# Side-chain swaps in a minibinder against a NUMOD4 domain-containing protein

Target, a NUMOD4 domain-containing protein from Bacteroidales: MEVWKDIPGFENYQISNYGNVKSLNYGRTGKTKLLKPTISGKGYLQVRLSKSGKPNALLVHRLVAMAFIQNLNNRKQINHKDENKFNNNANNLEWCDNQYNNTYNGKHNKIAKAVIQRSKAGNEIARYKSIREAERKTGIKNITITRCCKGVYKTAGGYVWEYNLTAREV

Starting binder, 66 residues: SPEHFMSAKEQGERLLRQLKEVRKEYGDKYERQADIMERAIRDAAKRGDSKALTNYADTMAKIFQQ

Folding the sequences together gives this model.
Amino acid sequence: MEVWKDIPGFENYQISNYGNVKSLNYGRTGKTKLLKPTISGKGYLQVRLSKSGKPNALLVHRLVAMAFIQNLNNRKQINHKDENKFNNNANNLEWCDNQYNNTYNGKHNKIAKAVIQRSKAGNEIARYKSIREAERKTGIKNITITRCCKGVYKTAGGYVWEYNLTAREV
Amino acid sequence: SPEHFMSAKEQGERLLRQLKEVRKEYGDKYERQADIMERAIRDAAKRGDSKALTNYADTMAKIFQQ
């Protein structure tokens, strides 16, 4: 069940336990409107809320945690349990410290990433379950494949490399 | 070397193509996330923000490779 709370310091805005933010007076019209988030430089969802005529960028996961999650130990950081920074449901968030958050994310970030090898012309050559498998089968260093997937390099080993974003889930 | 590095425009175009594949494969399942990503990619490409676009490649992998 979605629950809404006022956002302290930001009149006419509310945050939900599902990670939704709404204006109760959008454009000074009295209309309620769900706000469309943007992505911060670190990959978190953010919204711009007006206060005293000035826009303020606020992180959605922090608004959810402050509104819905008790912080008895005064922790400063918030962990996404499934490591999906777009999933700001209160059930997916927990207050944490820097050491726990670094350890948690470091352990889960070692999950292998599926990749596609393409020719320079764009034709698919192969799919690999991980960058490690791609390195093993091609001899191309994993670091250069990774940089290509991230868009830093055009090619690695003469091929275009991309993350496989349609890899099967089940 | 400059021929080894992608421009912000090239980064954006590649990410938008990948996102088009996501929309085609998953239909409405990830529509909200794809809309957020598309706006962010287009904005970062317009302002030449290659660092943001690099981070968005990783963000897309974390969202869609589930």
């Amino acid at each position: 069940m979605e629950v809404w709370k006022d956002i302290p310091g930001f009149e006419n805005y509310q945050i939900s336990n599902y990670g939704n933010v709404k204006s109760l007076n959008y454009g000074r019209t009295g209309k309620t409107k769900l706000l469309k988030p943007t992505i911060s430089g670190k990959g978190y969802l953010q919204v711009r809320l007006s206060k005293s005529g000035k826009p303020n960028a606020l992180l959605v996961h922090r608004l959810v945690a402050m509104a819905f999650i008790q912080n008895l130990n005064n922790r400063k950081q918030i962990n996404h349990k499934d490591e999906n920074k777009f999933n700001n449901n209160a059930n997916n968030l927990e207050w944490c410290d820097n050491q726990y958050n670094n350890t948690y994310n470091g352990k889960h970030n070692k999950i292998a990433k599926a990749v596609i090898q393409r020719s320079k012309a764009g034709n698919e050559i192969a799919r690999y379950k991980s960058i490690r498998e791609a390195e093993r089968k091609t001899g191309i260093k994993n670091i250069t494949i990774t940089r290509c997937c991230k868009g830093v390099y055009k090619t690695a080993g003469g091929y275009v490399w991309e993350y496989n974003l349609t890899a099967r889930e089940v | 070397s400059p021929e080894h590095f992608m421009s912000a425009k090239e980064q954006g175009e590649r990410l938008l193509r990948q996102l088009k594949e996501v929309r085609k494969e998953y239909g409405d399942k990830y529509e909200r996330q794809a809309d957020i990503m598309e706006r962010a990619i287009r904005d970062a490409a317009k302002r030449g923000d290659s660092k943001a676009l690099t981070n968005y490649a990783d963000t897309m992998a974390k969202i869609f490779q589930q």

In the starting model, the binder's N-terminal loop ran along target residues Gly151 to Lys154, and helix 1 reached target Glu162, Leu165 and Thr166. Helix 2 covered a hydrophobic patch formed by target Pro37, Ile39 and Phe86, while helix 3 stretched from that patch to target Lys113 and Lys150.

Binding was never measured; all structures and outcomes here are computational predictions. Each variant was built on and compared with the reference, the best design up to that point. Residues belong to the binder unless marked as the target's.

## Aspartate in place of Ser1

Predicted binding was essentially unchanged, and the starting design remained the reference. Neither residue made a lasting contact from the tip of the chain.

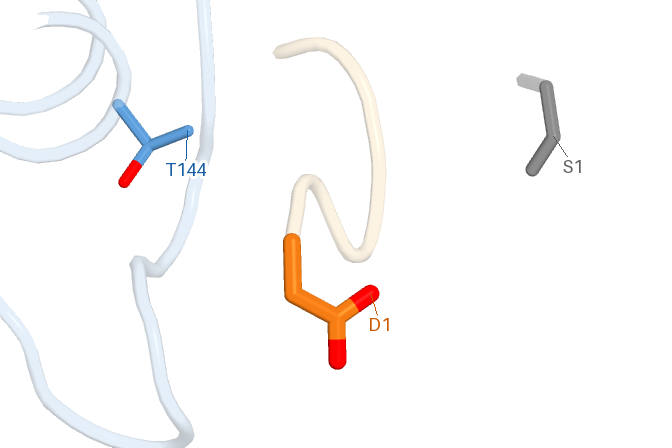
Aspartate (orange) in place of Ser1 (gray), with target Thr144 (blue) and the old binder overlaid on the new pose. These views use one predicted model apiece and draw its polar contacts as dashes; the text follows the consensus of the predictions, so the two can differ.

## Tyrosine in place of Phe5, glutamate in place of Thr54

The modelled interaction held level, so neither swap was kept. Tyrosine lay against target Val152 and Tyr153, as phenylalanine had. Glu54 retained the contact with target Lys150 and also reached target Val152, but formed no salt bridge.

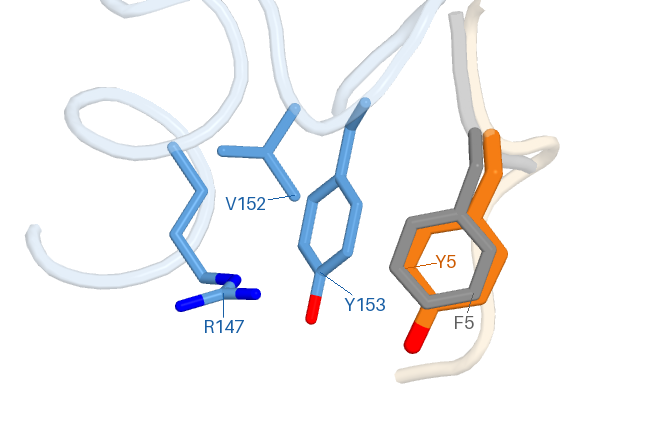
Tyrosine in place of Phe5, with target Arg147, Val152 and Tyr153.

## Glycine in place of Arg14, lysine in place of Phe64

This variant was a far poorer predicted binder and was dropped. It could not be placed reliably on the target, so its contacts are unknown. Arg14 had hydrogen-bonded to the backbone of target Cys148 and leaned on target Glu162, while Phe64 had covered target Leu165. Glycine removes the side chain and can destabilize a helix, and lysine is a poor partner for leucine, so either swap could have been responsible.

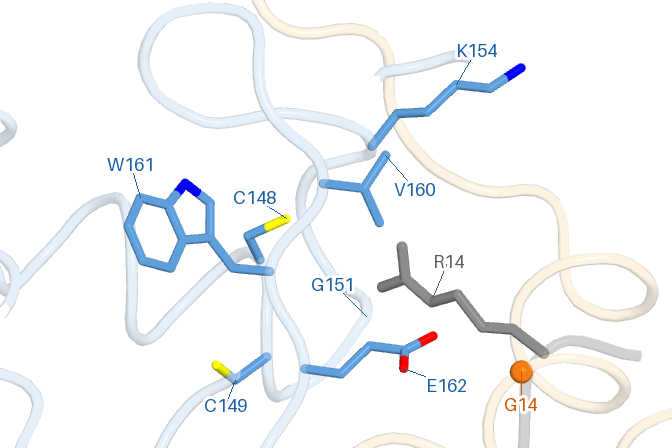
Glycine in place of Arg14, with target Cys148, Cys149, Trp161 and Glu162.

## Glutamate in place of Gln66

The swap left predicted binding about where it was and was set aside. The terminal glutamine had no consistent partner, and glutamate only grazed target Arg168.

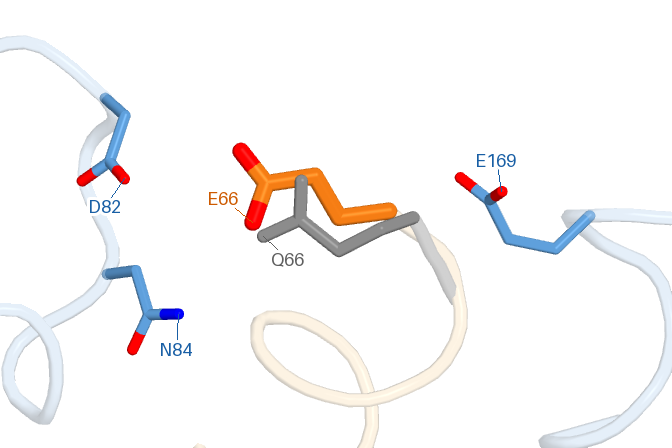
Glutamate in place of Gln66, with target Asp82, Asn84 and Glu169.

## Asparagine in place of His4, serine in place of Thr59

Together these swaps were predicted to boost binding, and the variant became the reference. Asn4 preserved histidine's main-chain hydrogen bond with target Lys154, while its short amide side chain added bonds to the backbone of target Lys154 and Thr155 and to the threonine's side chain. In helix 3, Ser59 gave up contact with target Phe86 and merely brushed target Gly43. The richer loop bonding is a plausible cause, although the swaps were not tested separately.

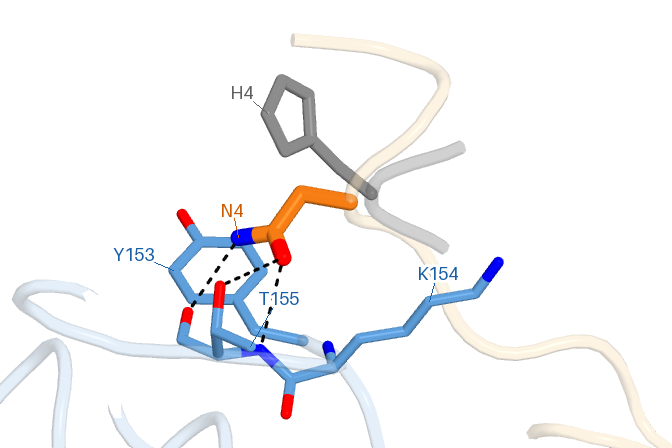
Asparagine in place of His4, with target Tyr153, Lys154 and Thr155.

## Methionine in place of Val22, alanine in place of Asn55

The modelled interaction got weaker, and the reference stood. Methionine met target Leu165 as valine had. Alanine, with no amide, lost Asn55's hydrogen bond to the backbone of target Gly41 and its contact with target Lys42. That may have loosened helix 3, though contacts along helix 1 also shifted.

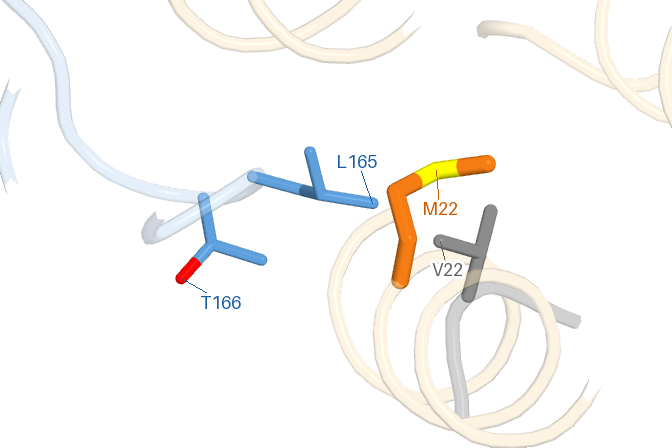
Methionine in place of Val22, with target Leu165 and Thr166.

## Asparagine in place of Gln18, serine in place of Gln33

Predicted binding hardly moved, and the pair was not kept. Asn18 lost a hydrogen bond to the backbone of target Tyr163 and only skimmed target Glu162 and Leu165. Ser33 largely withdrew from target Phe86. The glutamine contacts seemed dispensable, unless new ones elsewhere on helix 2 compensated.

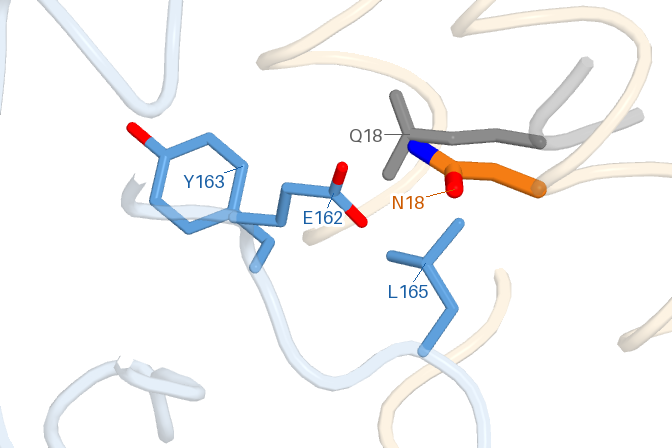
Asparagine in place of Gln18, with target Glu162, Tyr163 and Leu165.

## Arginine in place of Lys62

This swap gave a better predicted binder and was carried forward. Both residues formed a salt bridge from helix 3 to target Glu83, and both sat near the like charge of target Lys113. Arginine also rested against target Asn84, Ile111 and Lys113 and hydrogen-bonded to the isoleucine's backbone. Its broad guanidinium group probably suited this site by engaging an acid and a backbone carbonyl at once.

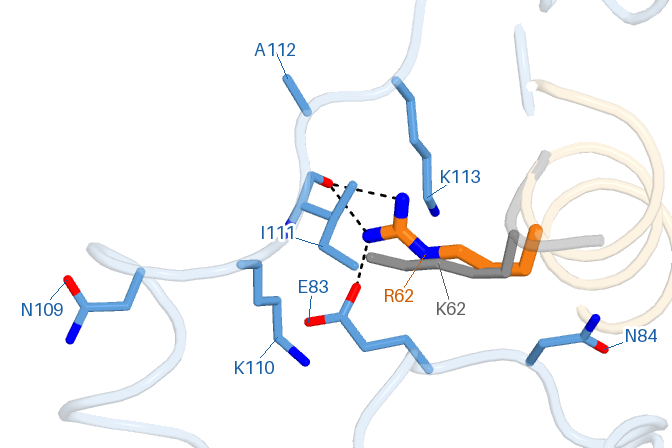
Arginine in place of Lys62, with target Glu83, Asn84, Ile111 and Lys113.

## Alanine in place of Asn4

The modelled interaction was about as strong as before, and Asn4 stayed. Alanine lost the side-chain hydrogen bonds, but kept the main-chain bond with target Lys154 and nestled against that residue. This suggests that the amide's bonds were not essential, and cautions against crediting them with the earlier gain.

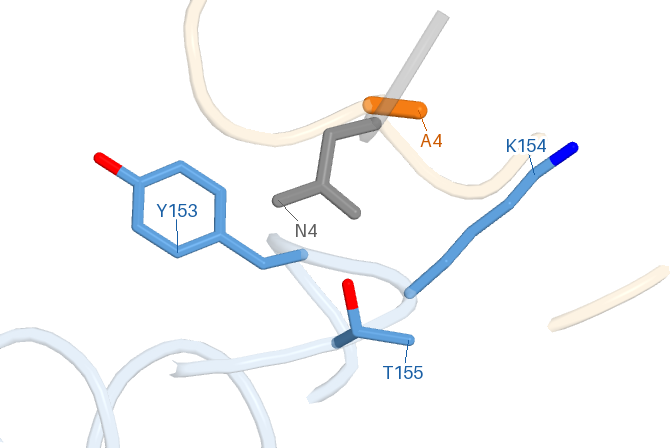
Alanine in place of Asn4, with target Tyr153, Lys154 and Thr155.

## Lysine in place of Tyr56

Lysine was predicted to diminish binding and was rejected. Tyrosine had spread over target Ile39, Gly41 and Gly43 and hydrogen-bonded to the backbone of target Ser40. Lysine scarcely reached target Ile39, and neighboring Ala52 and Asn55 lost their hold too. A flat ring likely fits this glycine-rich surface better than a flexible, charged chain.

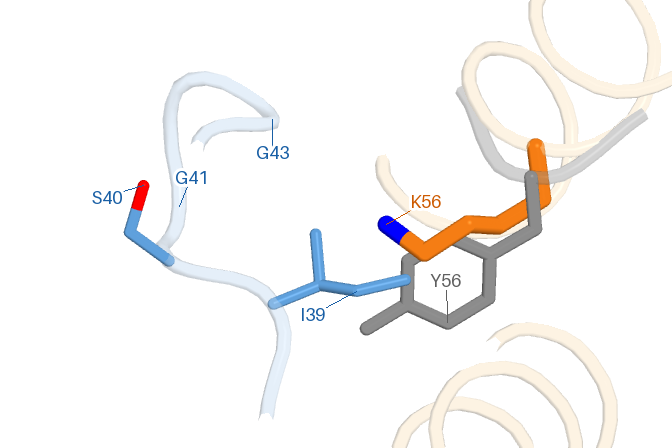
Lysine in place of Tyr56, with target Ile39, Ser40, Gly41 and Gly43.

## Lysine in place of Glu25

Reversing this charge made no clear difference to predicted binding, so Glu25 remained. Lysine kept the contact with target Thr166, touched target Val170 and hydrogen-bonded to the backbone of target Thr166 and Arg168. These additions brought no benefit, perhaps because the end of the target chain is mobile.

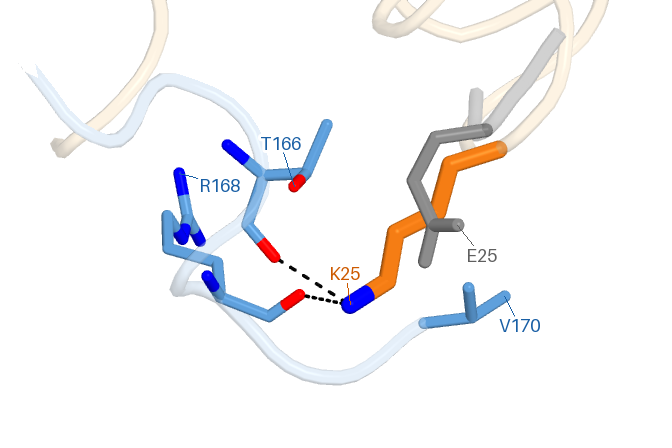
Lysine in place of Glu25, with target Thr166, Arg168 and Val170.

## Methionine in place of Tyr26, arginine in place of Gln65

The modelled interaction got stronger, and both swaps entered the reference. Methionine lay against target Thr166, as tyrosine had. In the C-terminal loop, Arg65 traded glutamine's contacts with target Lys113, Ala114 and Asn164 for a salt bridge with target Glu169. Charge pairing may explain the gain, but neither swap was isolated, and Glu25 also gained a hydrogen bond to target Thr166.

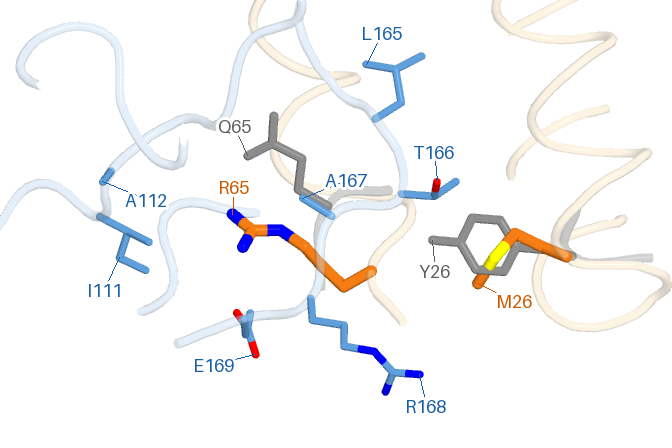
Arginine in place of Gln65 and methionine in place of Tyr26, with target Thr166, Arg168 and Glu169.

## Histidine in place of Arg14, glycine in place of Arg65

The pair was predicted to diminish binding sharply and was discarded. Histidine kept arginine's hydrogen bonds to the backbone of target Cys148, Cys149 and Trp161, but touched target Gly151 instead of target Glu162. Arg17 lost its salt bridge to that glutamate as well. Gly65 gave up the bridge to target Glu169 and made only slight contact with target Leu165. Losing positive partners for these acids could account for the drop, though each swap's share is unknown.

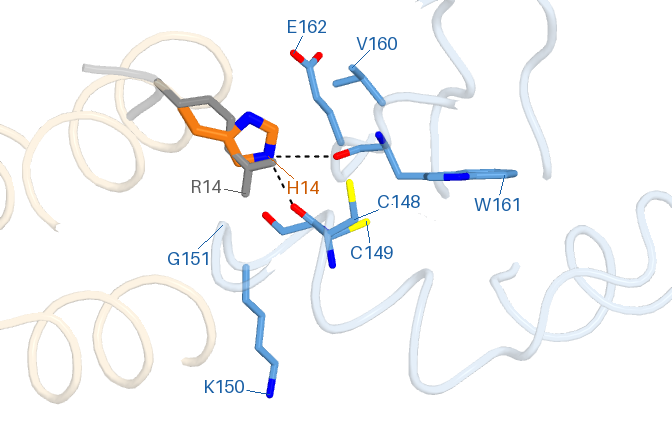
Histidine in place of Arg14, with target Cys148, Cys149, Gly151, Trp161 and Glu162.

## Glutamate in place of Ala57

The result was a poorer predicted binder, so alanine was retained. Both residues touched target Lys150 from helix 3, and glutamate formed no salt bridge with it. Glu25 lost its hydrogen bond to target Thr166, but the contacts do not clearly explain the decline.

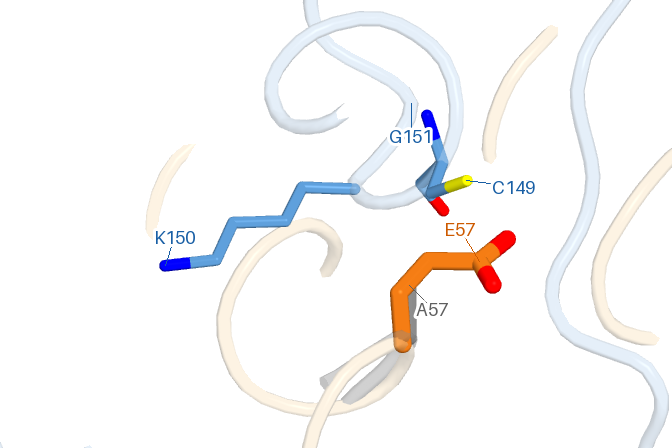
Glutamate in place of Ala57, with target Cys149, Lys150 and Gly151.

## Tryptophan in place of Gln33, isoleucine in place of Arg62

This variant roughly matched the reference in predicted binding and was not adopted. Tryptophan took over glutamine's contact with target Phe86. Isoleucine stayed against target Glu83, Asn84 and Lys113, without the salt bridge or the bond to target Ile111. Aromatic contact at position 33, or relief of repulsion from target Lys113, may have offset those losses.

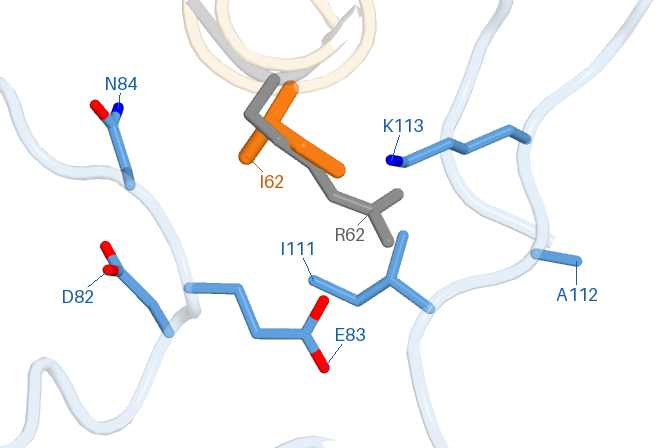
Isoleucine in place of Arg62, with target Glu83, Asn84, Ile111 and Lys113.

## Tyrosine in place of Phe5

On its own, this swap was neutral for predicted binding and was not kept. Either ring lay against target Val152 and Tyr153, and the added hydroxyl found no hydrogen-bond partner on the target.

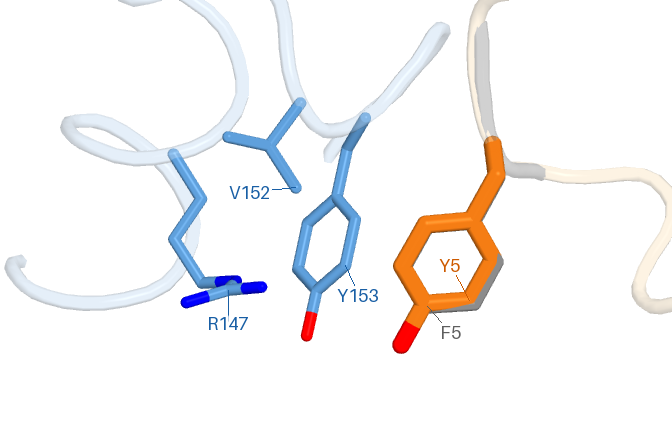
Tyrosine in place of Phe5, with target Arg147, Val152 and Tyr153.

## The resulting design

The best design carried Asn4, Met26, Ser59, Arg62 and Arg65, and was a far better predicted binder than the start.

Its sequence: SPENFMSAKEQGERLLRQLKEVRKEMGDKYERQADIMERAIRDAAKRGDSKALTNYADSMARIFRQ

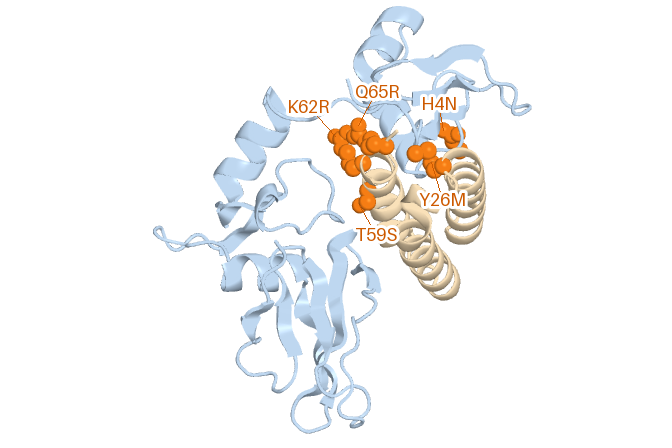
The final complex, with the target pale blue, the binder pale orange and side chains that differ from the start as orange spheres.

## What this target wants from a binder

The predictions favored arginines facing the target's acids: position 62 by target Glu83, position 65 by target Glu169 and position 14 by target Glu162. Only Arg62 was tested alone, against lysine, and isoleucine was tolerated there alongside Trp33. Both variants lacking Arg14 fared much worse, though each carried another swap.

Around target Ile39 to Gly43, the models favored tyrosine at 56 and, less certainly, a hydrogen-bonding amide at 55. Hydrophobic Ile36 and Met37 covered target Ile39 and Phe86 but were never varied. The N-terminal loop paired with the target's backbone, accepting asparagine or alanine at 4 and phenylalanine or tyrosine at 5.

The predictions argued against lysine at 56, glutamate at 57 and, from paired swaps, glycine or histidine at 14 and glycine at 65. Acids added at the binder's ends brought no predicted gain.